The target is a DNA-binding transcriptional regulator of the ArsR family, from Bacillales.

Target sequence: MNAATFSALAEPNRMNIIELLRDFGALTVGEISNKLDLRMPQSSKHLHVLAKVGLVSVKADANRRIYSIRQESFVEMDKWLESFIRDKEEQFDRFENLLMKKQAIEKSDHDEPR

Starting binder sequence: SLAALLEELEGDEDFNEAAAAIVEAAEAGDQEKAKELHEAYVEKNGYSEAIVEEAEVLFTILPDYIGEGLSYEQFVKDVKADDN

Computed backbone of the complex, before any changes:
Amino acid sequence: MNAATFSALAEPNRMNIIELLRDFGALTVGEISNKLDLRMPQSSKHLHVLAKVGLVSVKADANRRIYSIRQESFVEMDKWLESFIRDKEEQFDRFENLLMKKQAIEKSDHDEPR
Amino acid sequence: SLAALLEELEGDEDFNEAAAAIVEAAEAGDQEKAKELHEAYVEKNGYSEAIVEEAEVLFTILPDYIGEGLSYEQFVKDVKADDN
Repeated sequence: MNAATFSALAEPNRMNIIELLRDFGALTVGEISNKLDLRMPQSSKHLHVLAKVGLVSVKADANRRIYSIRQESFVEMDKWLESFIRDKEEQFDRFENLLMKKQAIEKSDHDEPR
Repeated sequence: SLAALLEELEGDEDFNEAAAAIVEAAEAGDQEKAKELHEAYVEKNGYSEAIVEEAEVLFTILPDYIGEGLSYEQFVKDVKADDN
């Protein structure tokens, strides 16, 4: 996770492009331009910025160029966001694991008396 | 600007050869070849970092236009109009 990724998203048109690709799937630059009412050079430039930081990828489909979300980058972002939100859940899981270890140790002591 | 850079480059035979080769690669769907041709052109011409960045954008817009079935002439027209 790095600051360049967030800088790429910090522009309204680029955010709209990401959301468009999320909602409609893989699209050509012409389709993106039409749906967002952008001129094609603007859309291509935004897509270049997004591709450079790894948020989108381009594939050839015959002679067409098809842009899509690069899911790996969003998985990484999701993990980063969860580190701020799910720390309480991890704390509870750690506490649960410590309790289970403590219970197992106490049970093992009772089972070993002989 | 992109328009100013494109106007300057249109008279350059090395740029015209690179653009023609990139168009051909894009028409064939060969994205790796288009990228290699772009990188080779930039390296050969020894541009400053700022010019390299603008050239990279131009060489992204051009294949996108070809992928839409649009011409090099339409690419030039639109980039020049968009600078303003």

All structures and binding effects described here are computed estimates, and none has been tested by experiment.

The first trial changes the binder's valine 79 to alanine, which is predicted to weaken binding greatly. Val79, in the binder's fifth helix, only grazes the target's Pro41, yet with alanine the model cannot place the binder reliably. So faint a contact does not explain the result. Valine may help hold the binder's own helices together, in which case a smaller side chain would leave a gap. The starting design remains the current lead.

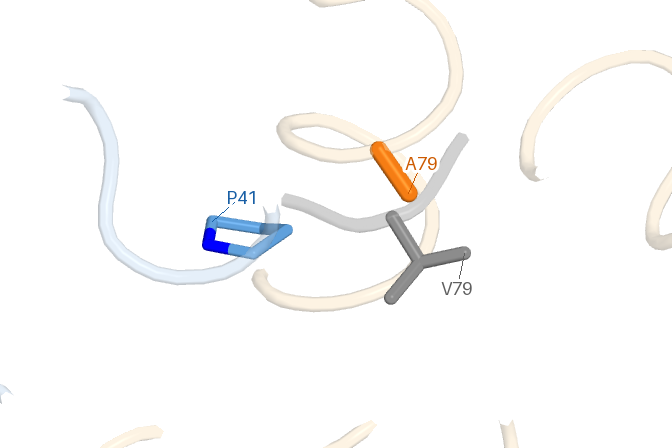
Valine 79 to alanine beside the target's Pro41, with the old side chain in gray, the new one in orange and target residues in blue. Throughout, dashed lines are the polar contacts of just the one model drawn; the text counts only contacts that most of the models share.

Next door, changing the binder's aspartate 78 to valine is also computed to be strongly unfavorable. Asp78 likewise just brushes the target's Pro41, and the variant has no dependable bound arrangement. Valine removes a charge and is a mediocre helix former, but the contacts do not reveal whether either matters here.

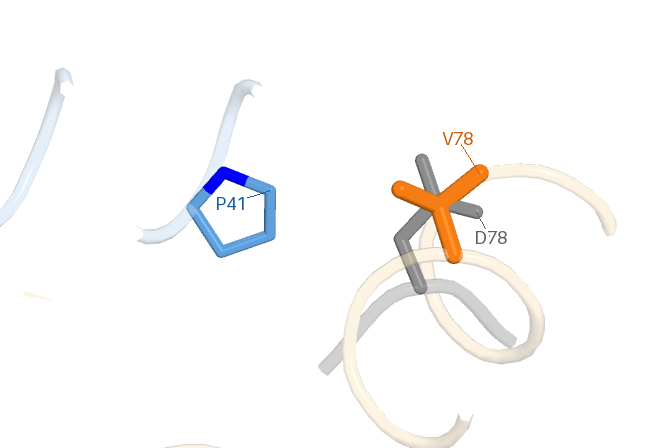
Aspartate 78 to valine, shown with the target's Pro41.

The third trial, glutamine 31 to lysine in the binder's third helix, is predicted to weaken binding sharply. Gln31 lies along the target's Val58, Lys59 and Ala60, hydrogen bonding to the Val58 backbone and to Arg65. With lysine, the placement of the binder becomes uncertain. A plausible cause is repulsion, since a positive charge now replaces a neutral amide beside the target's Lys59 and Arg65.

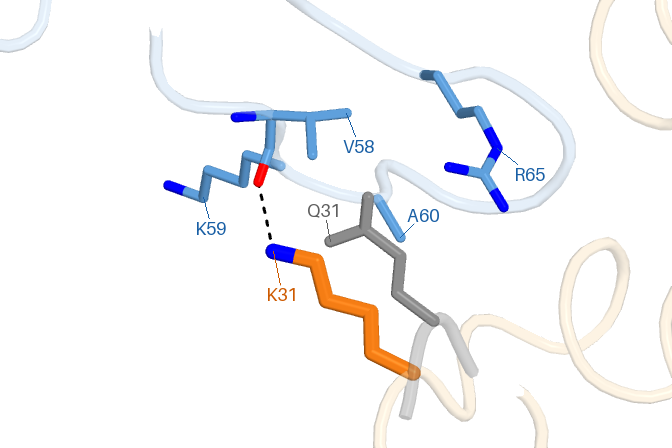
Glutamine 31 to lysine, with the target's Val58, Lys59, Ala60 and Arg65.

In the binder's fourth helix, replacing glutamate 68 with tryptophan is computed to be highly unfavorable. Glu68 rests against the target's Val29, Gly30 and Met40 and forms hydrogen bonds with Thr28 and the Gly30 backbone. Tryptophan yields no trustworthy complex. Its large ring cannot accept hydrogen bonds as a carboxylate does, and it may be too bulky for the site.

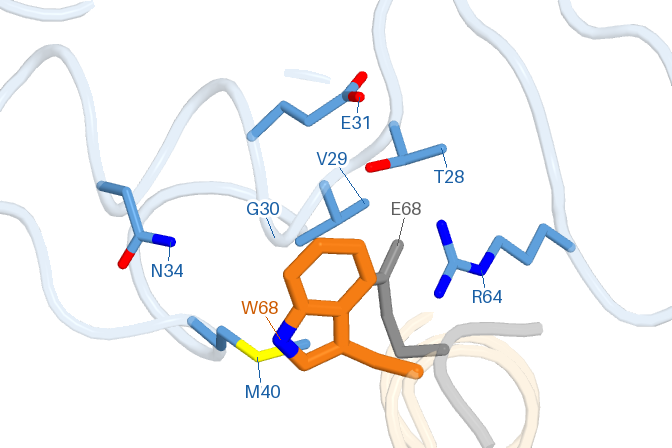
Glutamate 68 to tryptophan among target residues including Thr28, Val29, Gly30 and Met40.

The fifth trial takes the binder's glutamine 31 to histidine, and this is predicted to strengthen binding. His31 lies against the target's Ala60 and Arg65, giving up glutamine's hydrogen bonds and its contacts with Val58 and Lys59. A shorter contact list can therefore accompany a better outcome. The flat, mostly uncharged ring may sit well against arginine while avoiding the charge that lysine brings. This design becomes the current lead.

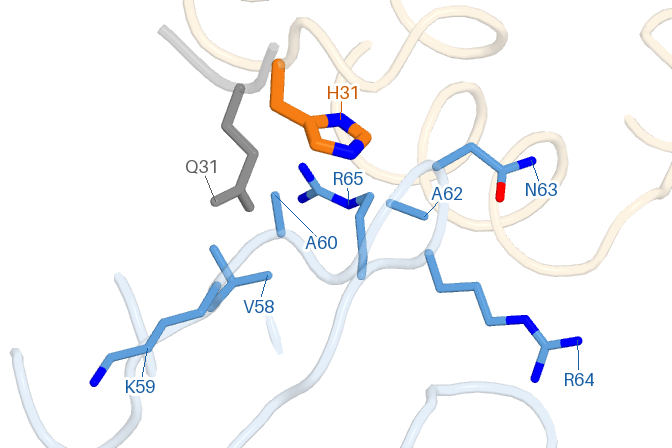
Glutamine 31 to histidine beside target residues including Val58, Ala60, Asn63 and Arg65.

With His31 in place, changing the binder's proline 63 to alanine is computed to be favorable. Both side chains touch the target's Arg65, so the difference appears elsewhere: His31 now hydrogen bonds to the backbone of the target's Asn63, and the backbone of the binder's Glu27 also bonds to that residue. Proline lacks the amide hydrogen that a regular helix needs, so alanine may relax the fourth helix and let the binder settle against this target loop. The current lead now carries His31 and Ala63.

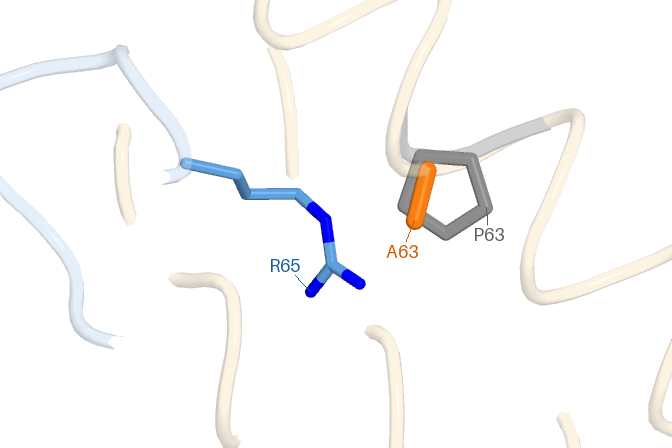
Proline 63 to alanine, next to the target's Arg65.

The seventh trial, glutamate 68 to isoleucine in the binder, is predicted to weaken binding. Isoleucine touches the target's Thr28, Val29 and Met40 but cannot make glutamate's hydrogen bonds to Thr28 and the Gly30 backbone. Farther away, the binder's Glu27 loses its bond to the target's Asn63, and its Thr60 no longer nestles against His48. Nonpolar contact alone seems insufficient here, and Glu68 stays.

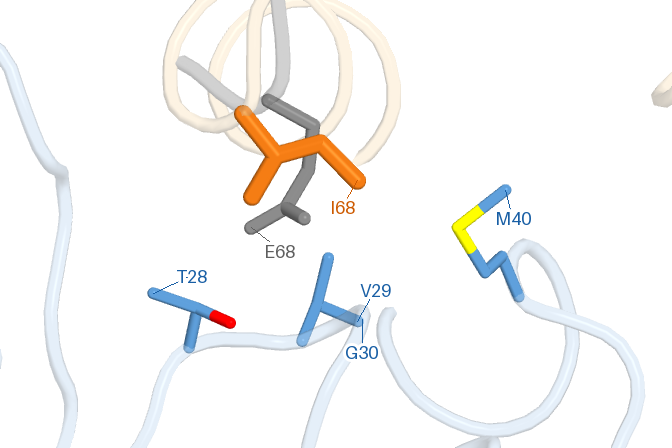
Glutamate 68 to isoleucine, with the target's Thr28, Val29, Gly30 and Met40.

Shortening the binder's glutamate 32 to aspartate leaves predicted binding essentially unchanged. Although this position follows His31 in the third helix, neither side chain makes lasting contact with the target. A replacement that preserves charge away from the interface has little to disturb, and it is not carried forward.

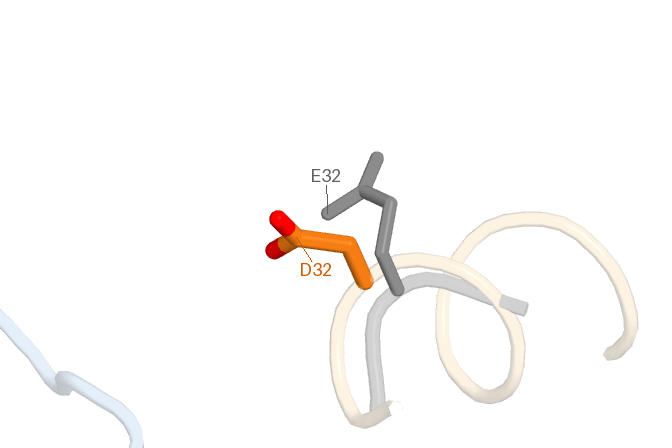
Glutamate 32 to aspartate, with no target residue near enough to be drawn.

The ninth trial, threonine 60 to aspartate in the binder's fourth helix, is computed to be about neutral. Thr60 both leans on the target's His48 and hydrogen bonds to it, whereas aspartate keeps only the bond. That suggests the polar link is the more useful part of the contact, and that either small polar side chain can supply it. The current lead keeps threonine.

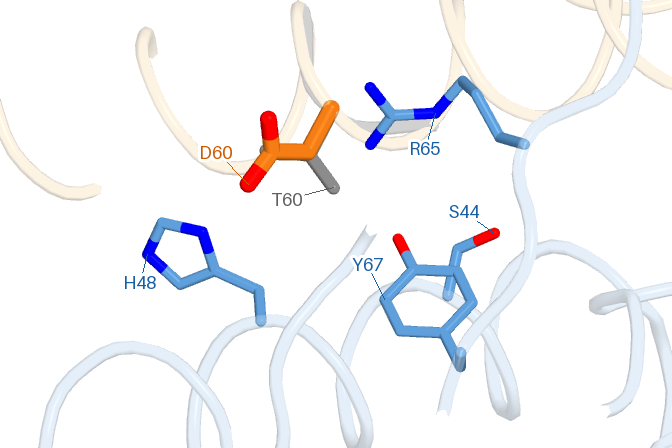
Threonine 60 to aspartate, with the target's Ser44, His48, Arg65 and Tyr67.

One turn along that helix, changing the binder's aspartate 64 to tyrosine is predicted to weaken binding severely. Asp64 fits among the target's Val29, Ser44 and Tyr67, hydrogen bonds to Ser44 and Tyr67, and forms a salt bridge with Arg65. With tyrosine, no convincing bound structure emerges. A large neutral ring cannot supply the salt bridge and probably crowds a site suited to a compact carboxylate.

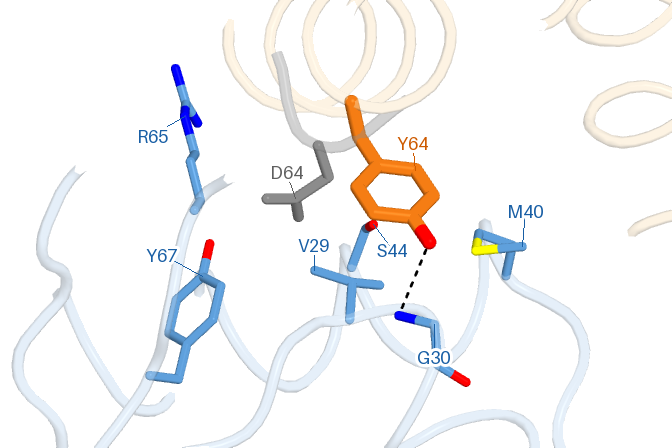
Aspartate 64 to tyrosine among target residues including Val29, Ser44, Arg65 and Tyr67.

The eleventh trial changes glycine 29 to asparagine in a binder loop and is computed to be unfavorable. Gly29 only skims the target's Ala62 and Asn63, while asparagine bonds to the Ala62 backbone and rests against Asn63. However, the binder's Glu27 and His31 both lose their hydrogen bonds to the target's Asn63. The added side chain seems to shift the way the two loops meet, so a new contact has to be weighed against those it displaces.

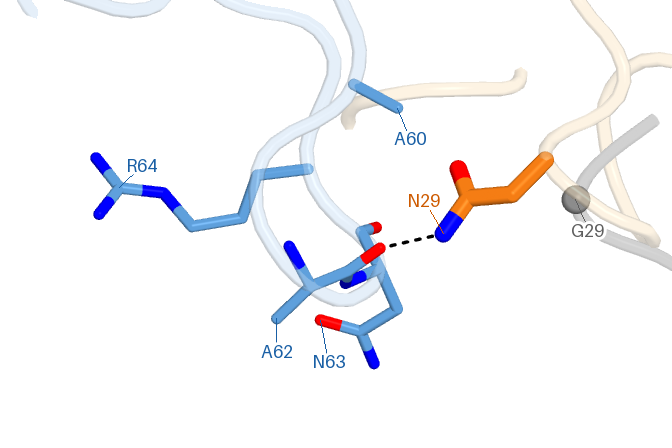
Glycine 29 to asparagine, with the target's Ala60, Ala62, Asn63 and Arg64.

Replacing the binder's glutamate 53 with isoleucine makes no appreciable difference to predicted binding. In the current lead, this fourth-helix glutamate has only a fleeting contact with the target's Lys52, and isoleucine has no persistent partner on the target. The charge appears to contribute little at this stage, and the replacement is not kept.

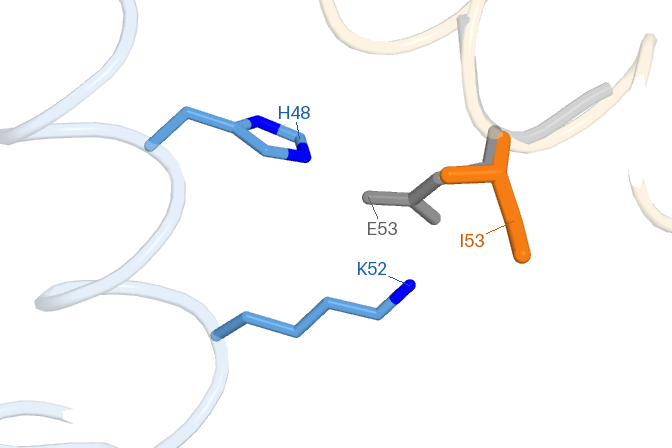
Glutamate 53 to isoleucine near the target's His48 and Lys52.

The thirteenth trial, glycine 67 to asparagine in the binder's fourth helix, is computed to be very unfavorable. Gly67 lightly touches the target's Asn63, Arg64 and Arg65. Asparagine presses against both arginines and bonds to the Arg65 backbone, but the binder's Glu27 loses its bond to Asn63, and its Thr60 loses close packing with His48. Glycine probably permits a close approach that the larger side chain obstructs, and it is retained.

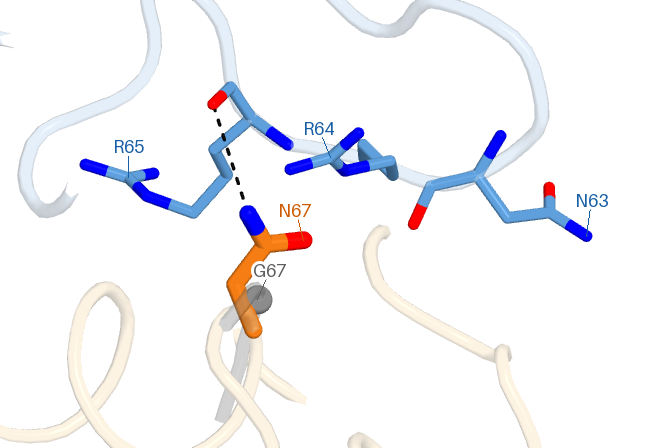
Glycine 67 to asparagine, facing the target's Asn63, Arg64 and Arg65.

Changing the binder's glutamate 56 to aspartate is predicted to strengthen binding. This fourth-helix glutamate forms a salt bridge with the target's Lys52 in the starting design, but in the current lead it merely brushes Lys52 and His48. Aspartate keeps only the faint His48 contact, and the binder's Asp78 loses its contact with the target's Pro41. These changes do not account for the gain. Asp56 joins His31 and Ala63 in the current lead.

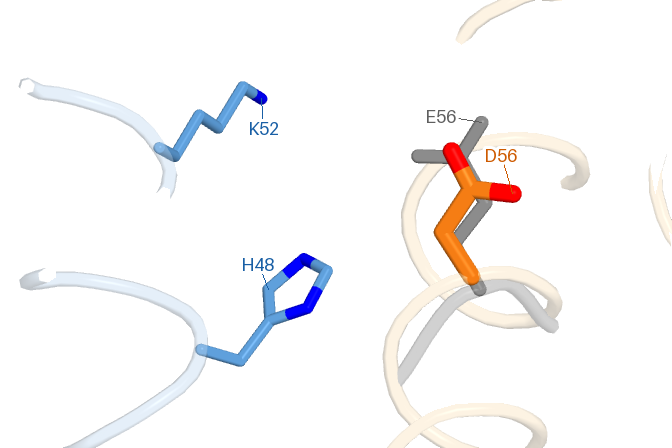
Glutamate 56 to aspartate, with the target's His48 and Lys52.

The fifteenth trial takes the binder's glutamate 68 to asparagine, which is computed to be unfavorable. Asparagine keeps the hydrogen bond to the target's Thr28 and the contact with Met40, and it bonds to the Gly30 backbone, while the binder's His31 picks up contact with Ala60. What disappears is the contact with Val29, along with the negative charge. Taken with tryptophan and isoleucine, this suggests that the site prefers glutamate's combination of a slender, longer stem and a charged tip.

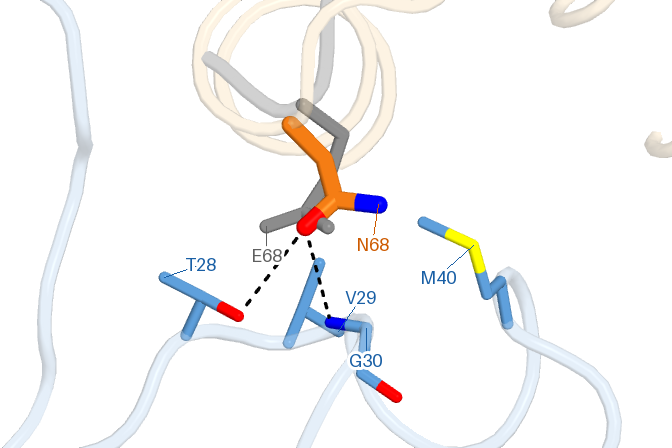
Glutamate 68 to asparagine, with the target's Thr28, Val29, Gly30 and Met40.

Enlarging the binder's isoleucine 61 to tyrosine is predicted to weaken binding substantially. From the fourth helix, Ile61 sits against the target's Pro41 and Ser44. Tyrosine keeps those contacts and reaches Met40, and the binder's His31 again meets Ala60. In exchange, the binder's Thr60 loses its hydrogen bond to His48 and its Tyr65 loses contact with Pro41. The ring probably takes up too much room and unseats its neighbors, so isoleucine remains.

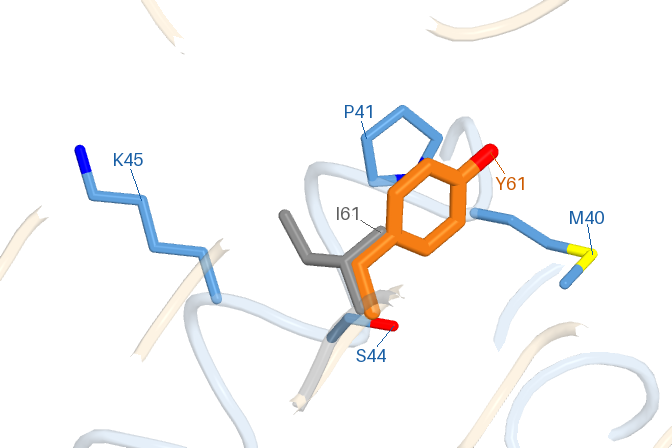
Isoleucine 61 to tyrosine, with the target's Met40, Pro41, Ser44 and Lys45.

In the seventeenth trial, changing the binder's aspartate 64 to glutamate is computed to be strongly unfavorable. Glutamate preserves the hydrogen bonds to the target's Ser44 and Tyr67 and the salt bridge with Arg65, and the binder's Glu68 even gains a bond to the Val29 backbone. Yet the binder's Thr60 loses its hold on His48, and its Ala63 no longer meets Arg65. The extra methylene may prop the helix away from the target. Together with the tyrosine result, this implies that size matters here even when the charge is matched.

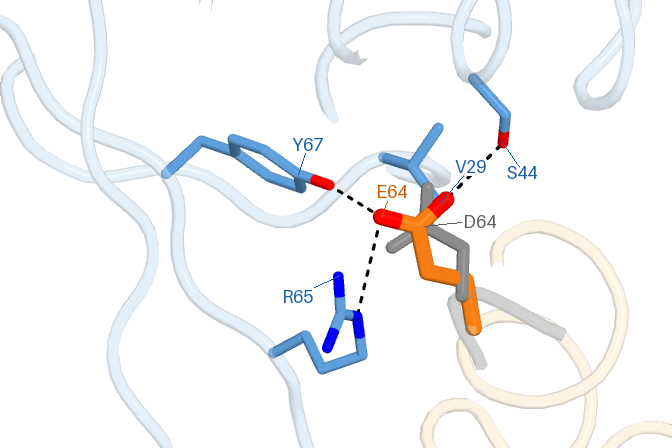
Aspartate 64 to glutamate, with the target's Val29, Ser44, Arg65 and Tyr67.

The best design overall therefore carries glutamine 31 to histidine, proline 63 to alanine and glutamate 56 to aspartate. It is predicted to bind much more strongly than the starting design, and its interface is modeled with confidence.

Final binder sequence: SLAALLEELEGDEDFNEAAAAIVEAAEAGDHEKAKELHEAYVEKNGYSEAIVEEADVLFTILADYIGEGLSYEQFVKDVKADDN

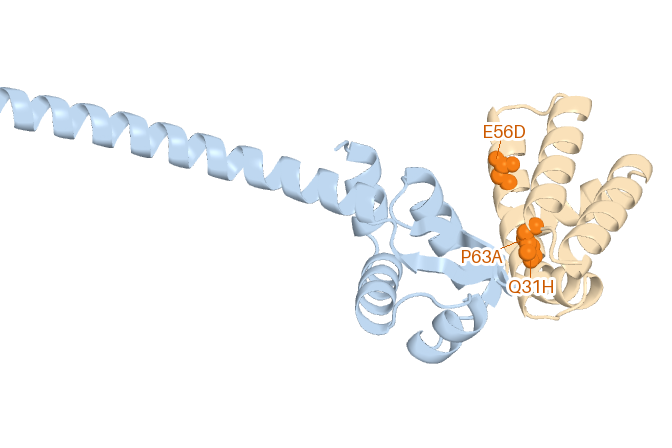
The whole final complex, with the target in pale blue, the binder in pale orange and the side chains that differ from the start as orange spheres.

For this target, the predictions favor a binder whose fourth helix lies close to the surface. A short acidic side chain at binder position 64 engages the target's Ser44, Tyr67 and Arg65, and glutamate at 68 spans Thr28, Val29 and Met40. Position 61 suits a moderately sized nonpolar residue against the target's Pro41 and Ser44, while position 60 takes a small polar partner for His48. Alanine is favored at binder position 63, and histidine at 31, where it meets the target's Arg65 and the Asn63 backbone. Aspartate is preferred at binder position 56, for reasons that remain unclear.

Other contacts in the final model are untested by replacement. The binder's Tyr65 and Leu70 cover the target's Met40, its Val57 and Leu2 lie against Lys45, and its Asp82 pairs with Arg39. The binder's Glu53 also forms a salt bridge with the target's Lys52 in this model, although the earlier trial found it dispensable.

The predictions disfavor larger side chains at binder positions 61 and 64, lysine at 31, and each tested alternative to Glu68. They also favor keeping the binder's Gly29 and Gly67, where added contacts come at the expense of existing ones, and its Asp78 and Val79, which are sensitive despite having little contact with the target.